Reading an antibody interface on a DsrE family protein

The surface this antibody covers is a patch of strands and the loops and helix ends around them, on a DsrE family protein from Nitrospira sp. KM1. The binder is an Fv, with two chains, VH and VL.

Target sequence: MSKKIAVVITEDPTKSHRPVEALRIALGLCAGDHDTSVVLLGKSSVLVGEDIDDVVDVDILEKCRPSLARLGVPFFVESGSETLRLQNRFLVTGKDPLEIRTFLASVDQAIIFS

Starting design: VH: QVQLVQSGAEVKKPGSSVKVSCKASGGSVKHLAISWVRQAPGQGLEWMGSIIIRFGSTNYAQKFQGRVTITADESTSTAYMELSSLRSEDTAVYYCARLFGQYLDHWGQGTLVTVSS VL: DIQMTQSPSSVSASVGDRVTITCRASQGIGKFLNWYQQKPGKAPKLLIYAADELESGVPSRFSGSGSGTDFTLTISSLQPEDFATYYCQQSYGGITFGQGTKVEIK

This is the structural model for those sequences.
């Protein structure tokens, strides 16, 4: 039975390896037949952006991104972050703080990487 | 390959509401996102809003905020668009389309909604 | 809102002609620009995404270019089945379409 899972990423991907690790885990959860979404808080929206040269473990990120896009994984970002240089192939929706809280309460599990 | 089939044409009076359905089948429906786009006769395309069916997450164009409600039935992979307080200028063909990333790669056949007295 | 302005509004052309349609955004949108073809009585069909990426199954005579505010759709050698209306669409901030460009037989 598939579960609705939200992977929440809060750290700056240019300063920690954990954001890229979280995306790899989200991909694994999606491949494992779970309905997986990703919530990108703070500076973590760079993970779906055009400018990733400074991301820690960028080589791993580049391997994960095509599959995340092809699988249609939903990304939720803070309102205003959608003005960043984000890639067209990602399904990205802006949400305010209340909407994010409501969304996280609606899933079966929220896994927070902070 | 996903297919989108919409409900049939409707004739409505001003002040009423209309609810159009869009059923997805085939392809992967796991992370299915559906957008609604309308086209008045002889006019261009106008995006109304989107829903991610499995999560119920919606996003609306500001012009339609408050008049449009987009919902989904996860079990049937069906999205619905309800437009309220209809006026004659709401006469249009209403399309559903799969939103993949930020582009609309598969479209339903369209539903003509006519609003007349 | 980001406005998309297409030109020309219509063009008359013959089979074999090279046709160029432009689309201008009211602000920079990177490559968040898509092109659609619509024939009378039919739903739109995606041709090009990300300004210059050809959708699967779309003939190679279609090409897109541009970044920032100015974008171009080119049909290198017009075929009978290409007489249609063409729309650009931005996805940088929300979704908005250009007003359309009708390509008609001369």
């Amino acid at each position: 039975m598939s579960k609705k899972i939200a992977v929440v990423i809060t750290e700056d991907p240019t300063k920690s390896h954990r954001p890229v690790e979280a995306l790899r885990i989200a991909l694994g959860l999606c491949a494992g037949d779970h309905d997986t979404s990703v919530v990108l808080l703070g500076k973590s929206s760079v993970l779906v952006g055009e400018d990733i040269d400074d991301v820690v473990d960028v080589d791993i990120l580049e391997k994960c991104r095509p599959s995340l896009a092809r699988l249609g994984v939903p990304f939720f970002v803070e309102s205003g972050s959608e003005t960043l240089r984000l890639q067209n192939r990602f399904l990205v929706t802006g949400k305010d703080p209340l909407e994010i809280r409501t969304f996280l309460a609606s899933v079966d599990q929220a896994i927070i990487f902070s | 390959q996903v297919q989108l089939v919409q409900s049939g044409a409707e004739v409505k009076k001003p002040g009423s509401s209309v609810k159009v359905s869009c059923k997805a089948s085939g392809g992967s429906v796991k992370h299915l996102a559906i957008s609604w786009v309308r086209q008045a006769p002889g006019q261009g395309l106008e995006w109304m809003g989107s829903i991610i069916i499995r999560f119920g997450s919606t996003n609306y164009a500001q012009k339609f905020q408050g008049r449009v409600t987009i919902t989904a039935d996860e079990s049937t992979s069906t999205a619905y668009m309800e437009l309220s307080s209809l006026r004659s200028e709401d006469t249009a063909v209403y399309y559903c389309a799969r939103l993949f990333g930020q582009y609309l790669d598969h479209w339903g056949q369209g539903t003509l909604v006519t609003v007349s007295s | 809102d980001i406005q998309m302005t297409q030109s020309p509004s219509s063009v008359s052309a013959s089979v074999g002609d090279r046709v160029t349609i432009t689309c201008r955004a009211s602000q920079g949108i990177g490559k968040f620009l898509n092109w659609y073809q619509q024939k009378p009585g039919k739903a739109p069909k995606l041709l090009i995404y990300a300004a210059d990426e050809l959708e699967s199954g779309v003939p190679s005579r279609f090409s897109g270019s541009g970044s920032g505010t100015d974008f171009t759709l080119t049909i290198s050698s017009l075929q009978p089945e290409d007489f249609a209306t063409y729309y650009c669409q931005q996805s940088y901030g929300g979704i908005t379409f250009g007003q359309g460009t009708k390509v008609e037989i001369k």

Numbering runs sequentially along each chain. Binder residues carry VH or VL, and all others belong to the target. Every structure and outcome here is computed, and none is measured.

At the start, VH CDR-H1 and CDR-H2 cover D33 to S37, L71 to P74, F76 and L91. VH CDR-H3 and the VL loops meet the stretch from T83 to V92. Each step alters the best design so far and is compared with it.

Would VL L33Q tighten or loosen the predicted grip on the target? Result: Neither, likely. In CDR-L1, leucine and glutamine alike only graze target N88, so the added polarity finds little to work with. The starting design stays.

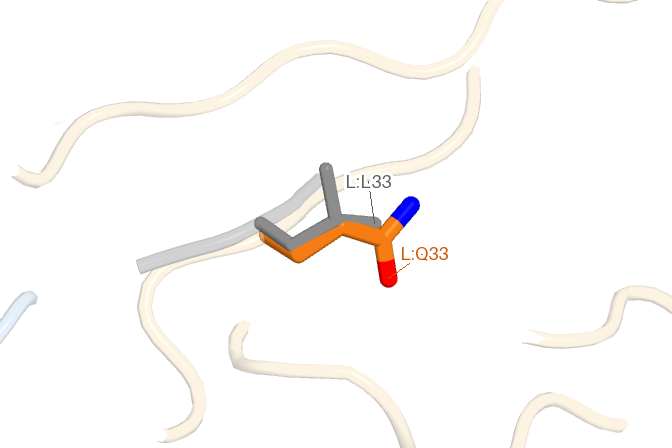
Close-up of VL L33Q, with the old side chain gray and the new one orange; target residues, blue in these views, are too distant to be drawn here. Here and below, any dashes link polar atoms that lie close in one sampled model; some don't hold up in repeat predictions, and the text doesn't count them.

How would you characterise the impact of VL G93K on the modelled complex? Result: It is destabilised. Neither residue makes lasting contact with the target from this CDR-L3 position, while VH K30 loses its hydrogen bond to the H34 backbone. The contacts do not explain that distant change. We keep the glycine.

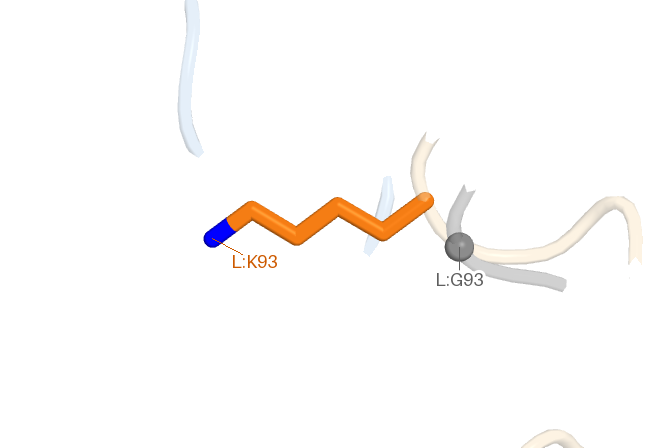
Close-up of VL G93K, with no target residue near enough to draw.

Does VH Q102K reduce the predicted affinity? Result: Yes, sharply. The CDR-H3 glutamine rests against N88, shares a backbone hydrogen bond with it, and also bonds to the backbones of F90 and V92. With lysine, no reliable bound arrangement emerges. Perhaps its single charged tip is a poor substitute for the amide here. Glutamine stays.

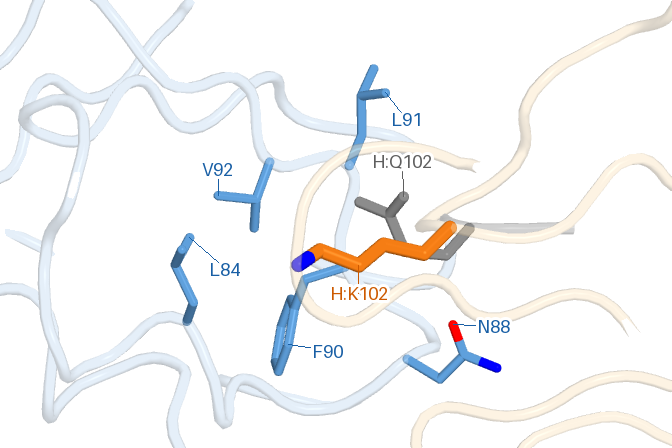
Close-up of VH Q102K with target L84, N88, F90, L91 and V92.

What verdict would you give VH K30R together with VL G30Y? Result: Favourable; predicted binding goes up. In CDR-H1, arginine keeps the lysine's salt bridge to D33 and bond to the H34 backbone, and adds a salt bridge to D35 and a bond to the D33 backbone. Its broad charged group seems suited to this acidic patch. In CDR-L1, tyrosine lies against R85, where glycine had no lasting contact. VL N34 also gains a hydrogen bond to N88. We cannot divide the credit, and both replacements are carried forward.

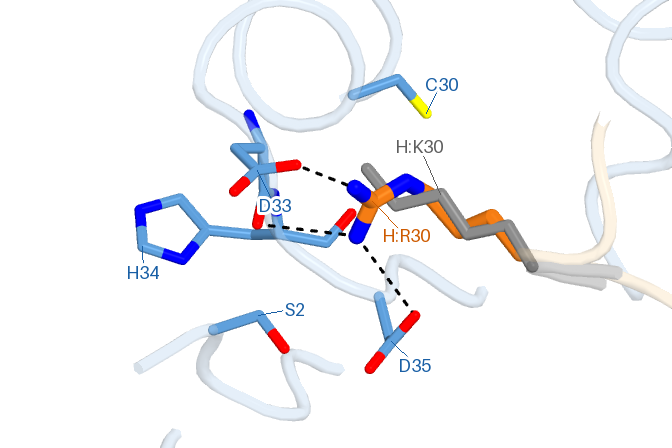
Close-up of VH K30R with target S2, C30, D33, H34 and D35.

Would VH Y103W tighten or loosen the modelled grip? Result: Loosen it greatly. The CDR-H3 tyrosine only brushes N88, whereas tryptophan presses against N88 and R89. VL K31 gains a backbone hydrogen bond to N88, but VL N34 and VL S91 lose their bonds to that residue. The larger ring may be disturbing the polar contacts around it. Tyrosine stays.

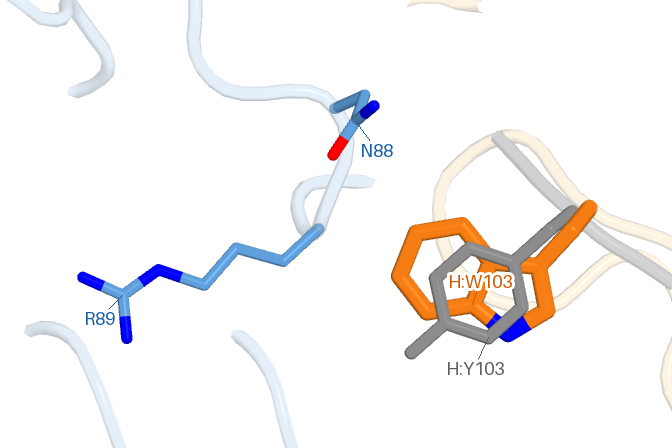
Close-up of VH Y103W with target N88 and R89.

What does VH A33N do to the predicted bound state? Result: It destabilises it severely. The CDR-H1 alanine sits in light contact with L91, and with asparagine the complex cannot be modelled with confidence. A larger, polar group probably fits badly beside that leucine. We keep the alanine.

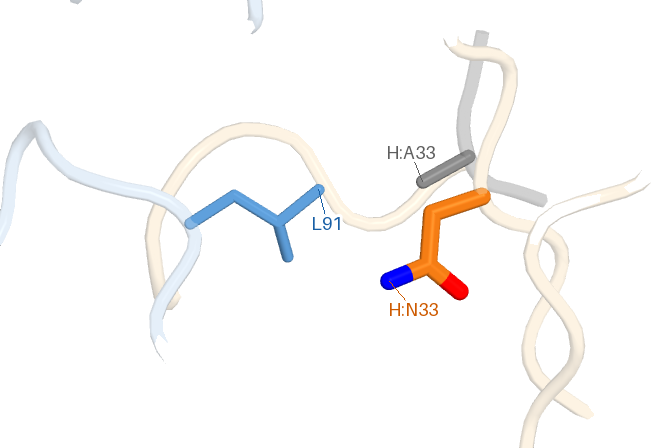
Close-up of VH A33N with target L91.

Do VH H31S, VH F100Y and VL F32W together reduce the predicted affinity? Result: Yes, drastically. Beforehand, VH H31 bonds to the backbones of T36 and L71 and lies over G72, V73 and P74. VH F100 leans on R70, and VL F32 covers L86 to N88. The variant gives no trustworthy placement. Three contact sites change at once, so no single replacement can take the blame, and none is kept.

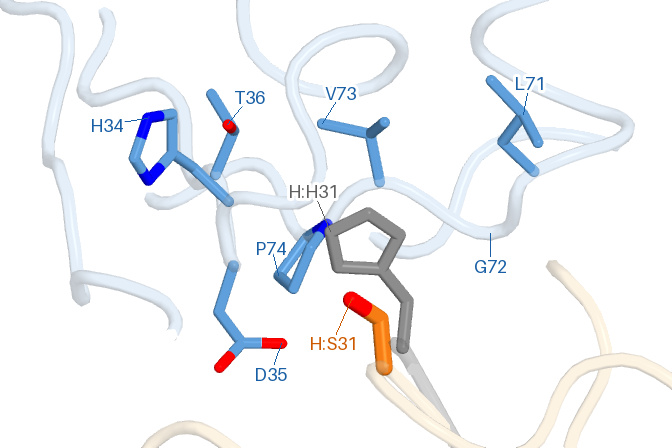
Close-up of VH H31S, laid onto the earlier design's pose, with target H34 to T36 and L71 to P74.

What is your verdict on VH Q102R? Result: Favourable; computed binding rises. Arginine preserves the glutamine's contact and backbone bond with N88, and trades the bond to F90 for one to the E82 backbone. VL A50 now meets N88, although VL N34 and VL S91 lose their bonds to it and VL F32 leaves Q87. Since lysine fared badly here, arginine's reach and hydrogen-bonding shape probably matter more than its charge. It joins the best design so far.

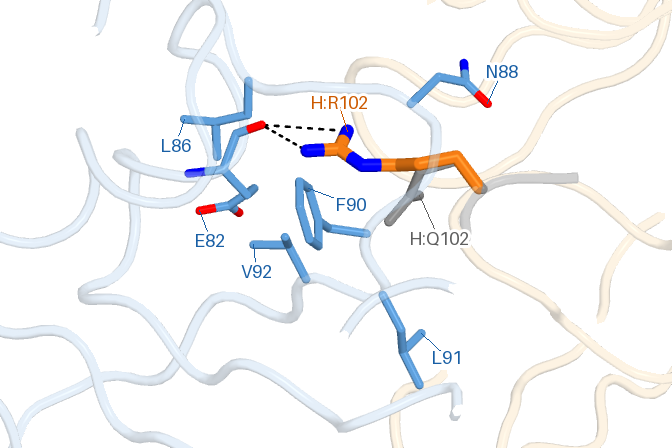
Close-up of VH Q102R with target E82, L86, N88 and F90 to V92.

Would VH H31K with VL Y92A tighten or loosen the predicted grip? Result: Loosen it considerably. Lysine loses the histidine's bonds to T36 and L71 and only skims the site. In CDR-L3, alanine gives up the tyrosine's contact and backbone-directed bond with T83. New contacts form elsewhere, including VH R54 with S2 and K4, but VH F100 leaves R70 and VH R102 loses its backbone bond with N88. The pair is set aside.

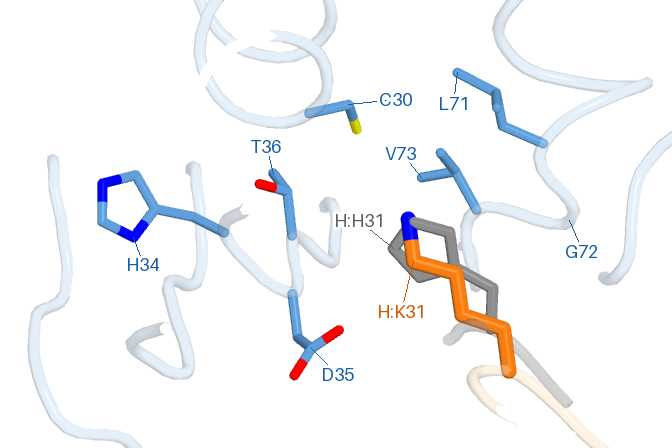
Close-up of VH H31K with target C30, H34 to T36 and L71 to V73.

How does VL Y92A alone affect the modelled bound state? Result: It stabilises it. Alanine again surrenders the hold on T83 and just grazes E82 and T83. However, VL Y30 now lies against E50 and hydrogen-bonds to it, and VH R30 gains a bond to the H34 backbone. VH R30 loses close packing with D35, and VH S57 its bond to K95. Removing bulk may let the binder settle differently. The alanine is carried forward, and the comparison points to VH H31K as the harmful replacement in the previous step.

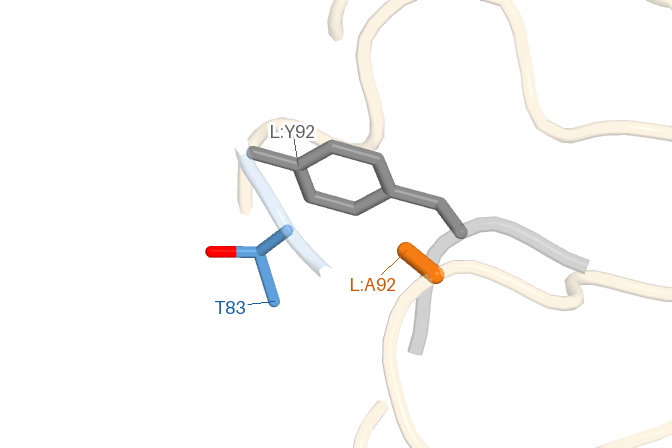
Close-up of VL Y92A with target T83.

Does VL Y30R reduce the predicted affinity? Result: Yes, by a wide margin. Tyrosine bonds to E50 and rests against both E50 and R85. Arginine makes a salt bridge to E50, touches L84 and R85, and bonds to the L84 backbone, but it also brings positive charge close to R85. Repulsion and the loss of the flat ring may both contribute. Tyrosine stays.

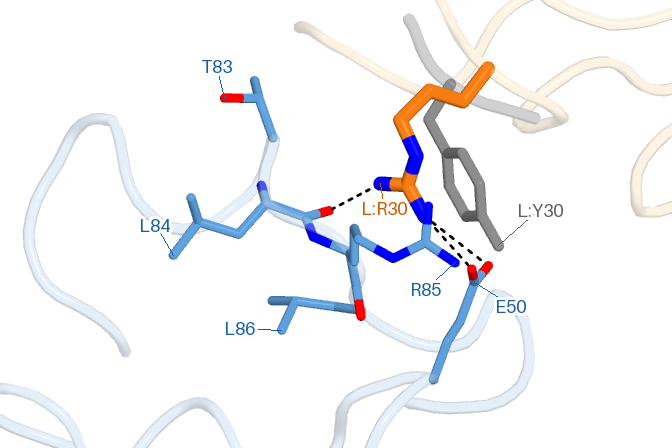
Close-up of VL Y30R with target E50 and T83 to L86.

What verdict would you give VL Y30Q? Result: Unfavourable; predicted binding falls steeply. Glutamine still touches R85 and bonds to the backbones of T83 and L84, but it loses E50. As in the previous step, VH S57 regains its bond to K95. Because a neutral side chain also fares badly, repulsion cannot be the whole explanation, and the aromatic ring spanning E50 and R85 seems to matter. We keep the tyrosine.

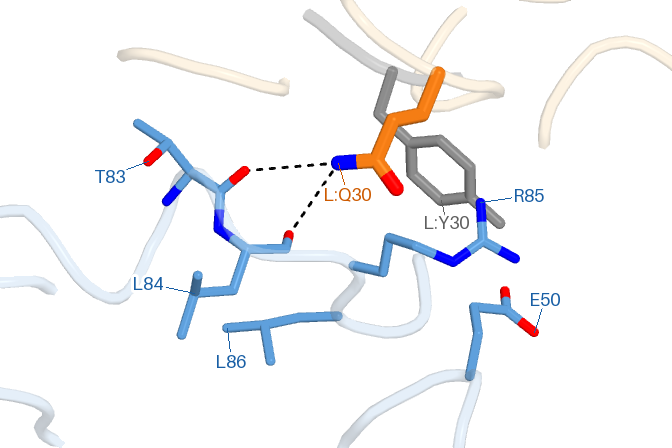
Close-up of VL Y30Q with target E50 and T83 to L86.

Would VH Y103H tighten or loosen the computed grip? Result: Neither, likely. Histidine, like tyrosine, makes only glancing contact with N88. Taken with the tryptophan result, this suggests that the position tolerates a single ring but not a bulkier one. The best design so far is unchanged.

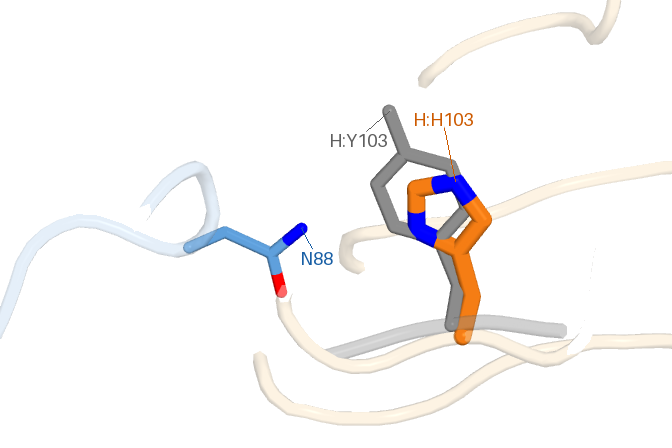
Close-up of VH Y103H with target N88.

How would you describe the effect of VH R102K on the predicted complex? Result: It is destabilised. Lysine retains the contact and backbone bond with N88 but loses the bond to the E82 backbone. Both glutamine and arginine have now outperformed lysine, plausibly because their side chains bond to target backbone that lysine does not engage. Arginine stays.

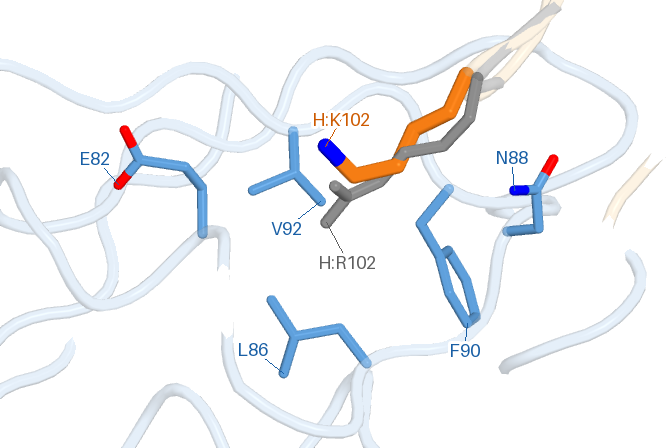
Close-up of VH R102K with target E82, L86, N88, F90 and V92.

Do VH S57D, VL F32N and VL G93K together reduce the predicted affinity? Result: No, they raise it. In CDR-H2, aspartate keeps the serine's contact with F76, reaches F103 and forms a salt bridge with K95, while VH T58 loses its backbone bond to K95. VL N32 exchanges the phenylalanine's contact with L86 for hydrogen bonds to the L86 backbone and N88. VL K93 now lies along E82 and T83. It hurt when tried alone on the starting design, so either its surroundings now suit it or the other replacements outweigh it. None is isolated here, and all three are kept.

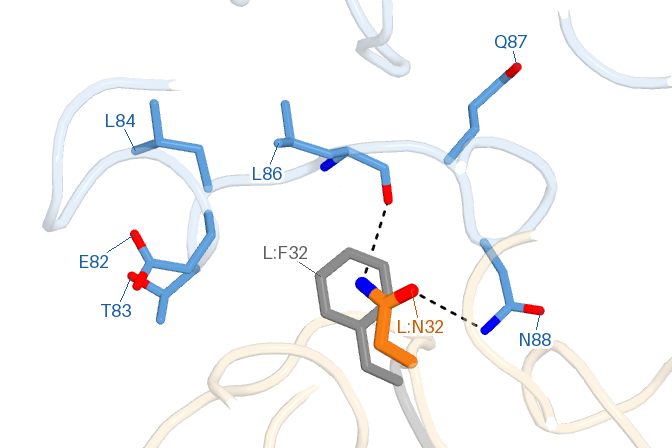
Close-up of VL F32N with target E82 to L84 and L86 to N88.

The best design overall carries VH K30R, S57D and Q102R with VL G30Y, F32N, Y92A and G93K. It is predicted to bind far better than the start, with a confidently modelled interface.

Final design: VH: QVQLVQSGAEVKKPGSSVKVSCKASGGSVRHLAISWVRQAPGQGLEWMGSIIIRFGDTNYAQKFQGRVTITADESTSTAYMELSSLRSEDTAVYYCARLFGRYLDHWGQGTLVTVSS VL: DIQMTQSPSSVSASVGDRVTITCRASQGIYKNLNWYQQKPGKAPKLLIYAADELESGVPSRFSGSGSGTDFTLTISSLQPEDFATYYCQQSAKGITFGQGTKVEIK

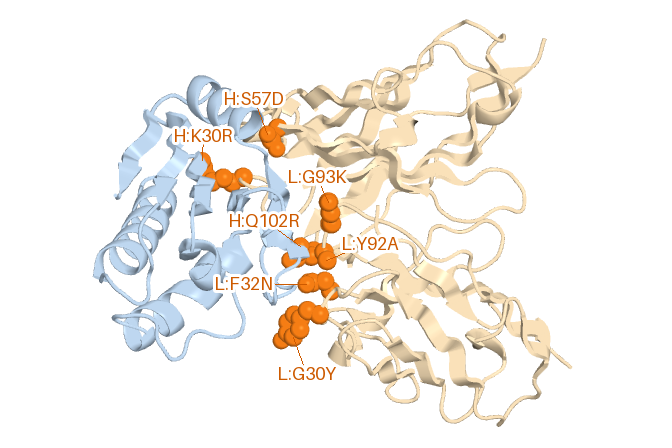
The whole final complex, with the target pale blue, the binder pale orange and the side chains that differ from the start as orange spheres.

So what does this target want? The predictions favour histidine at VH 31, bonding to the T36 and L71 backbones, arginine at VH 102, linking E82 and N88, and tyrosine at VL 30, spanning E50 and R85. They also favour small residues at VH 33 and VL 92.

Around these, the modelled interface keeps nonpolar VH I52, F55 and L99 against P74, F76, L91, F103 and V107, with VH F100 on R70, though none is varied alone. Opposite charges pair VH R30 and R54 with the D33 and D35 patch, VH D57 with K95, and VH E74 with K4. VH R30 and D57, like VL N32 and K93, are supported only as parts of combinations.

The predictions argue against lysine at VH 31 or 102, asparagine at VH 33, tryptophan at VH 103, and arginine or glutamine at VL 30. Several of these add contacts and still fare worse, so weigh each new contact against what the rest of the interface gives up.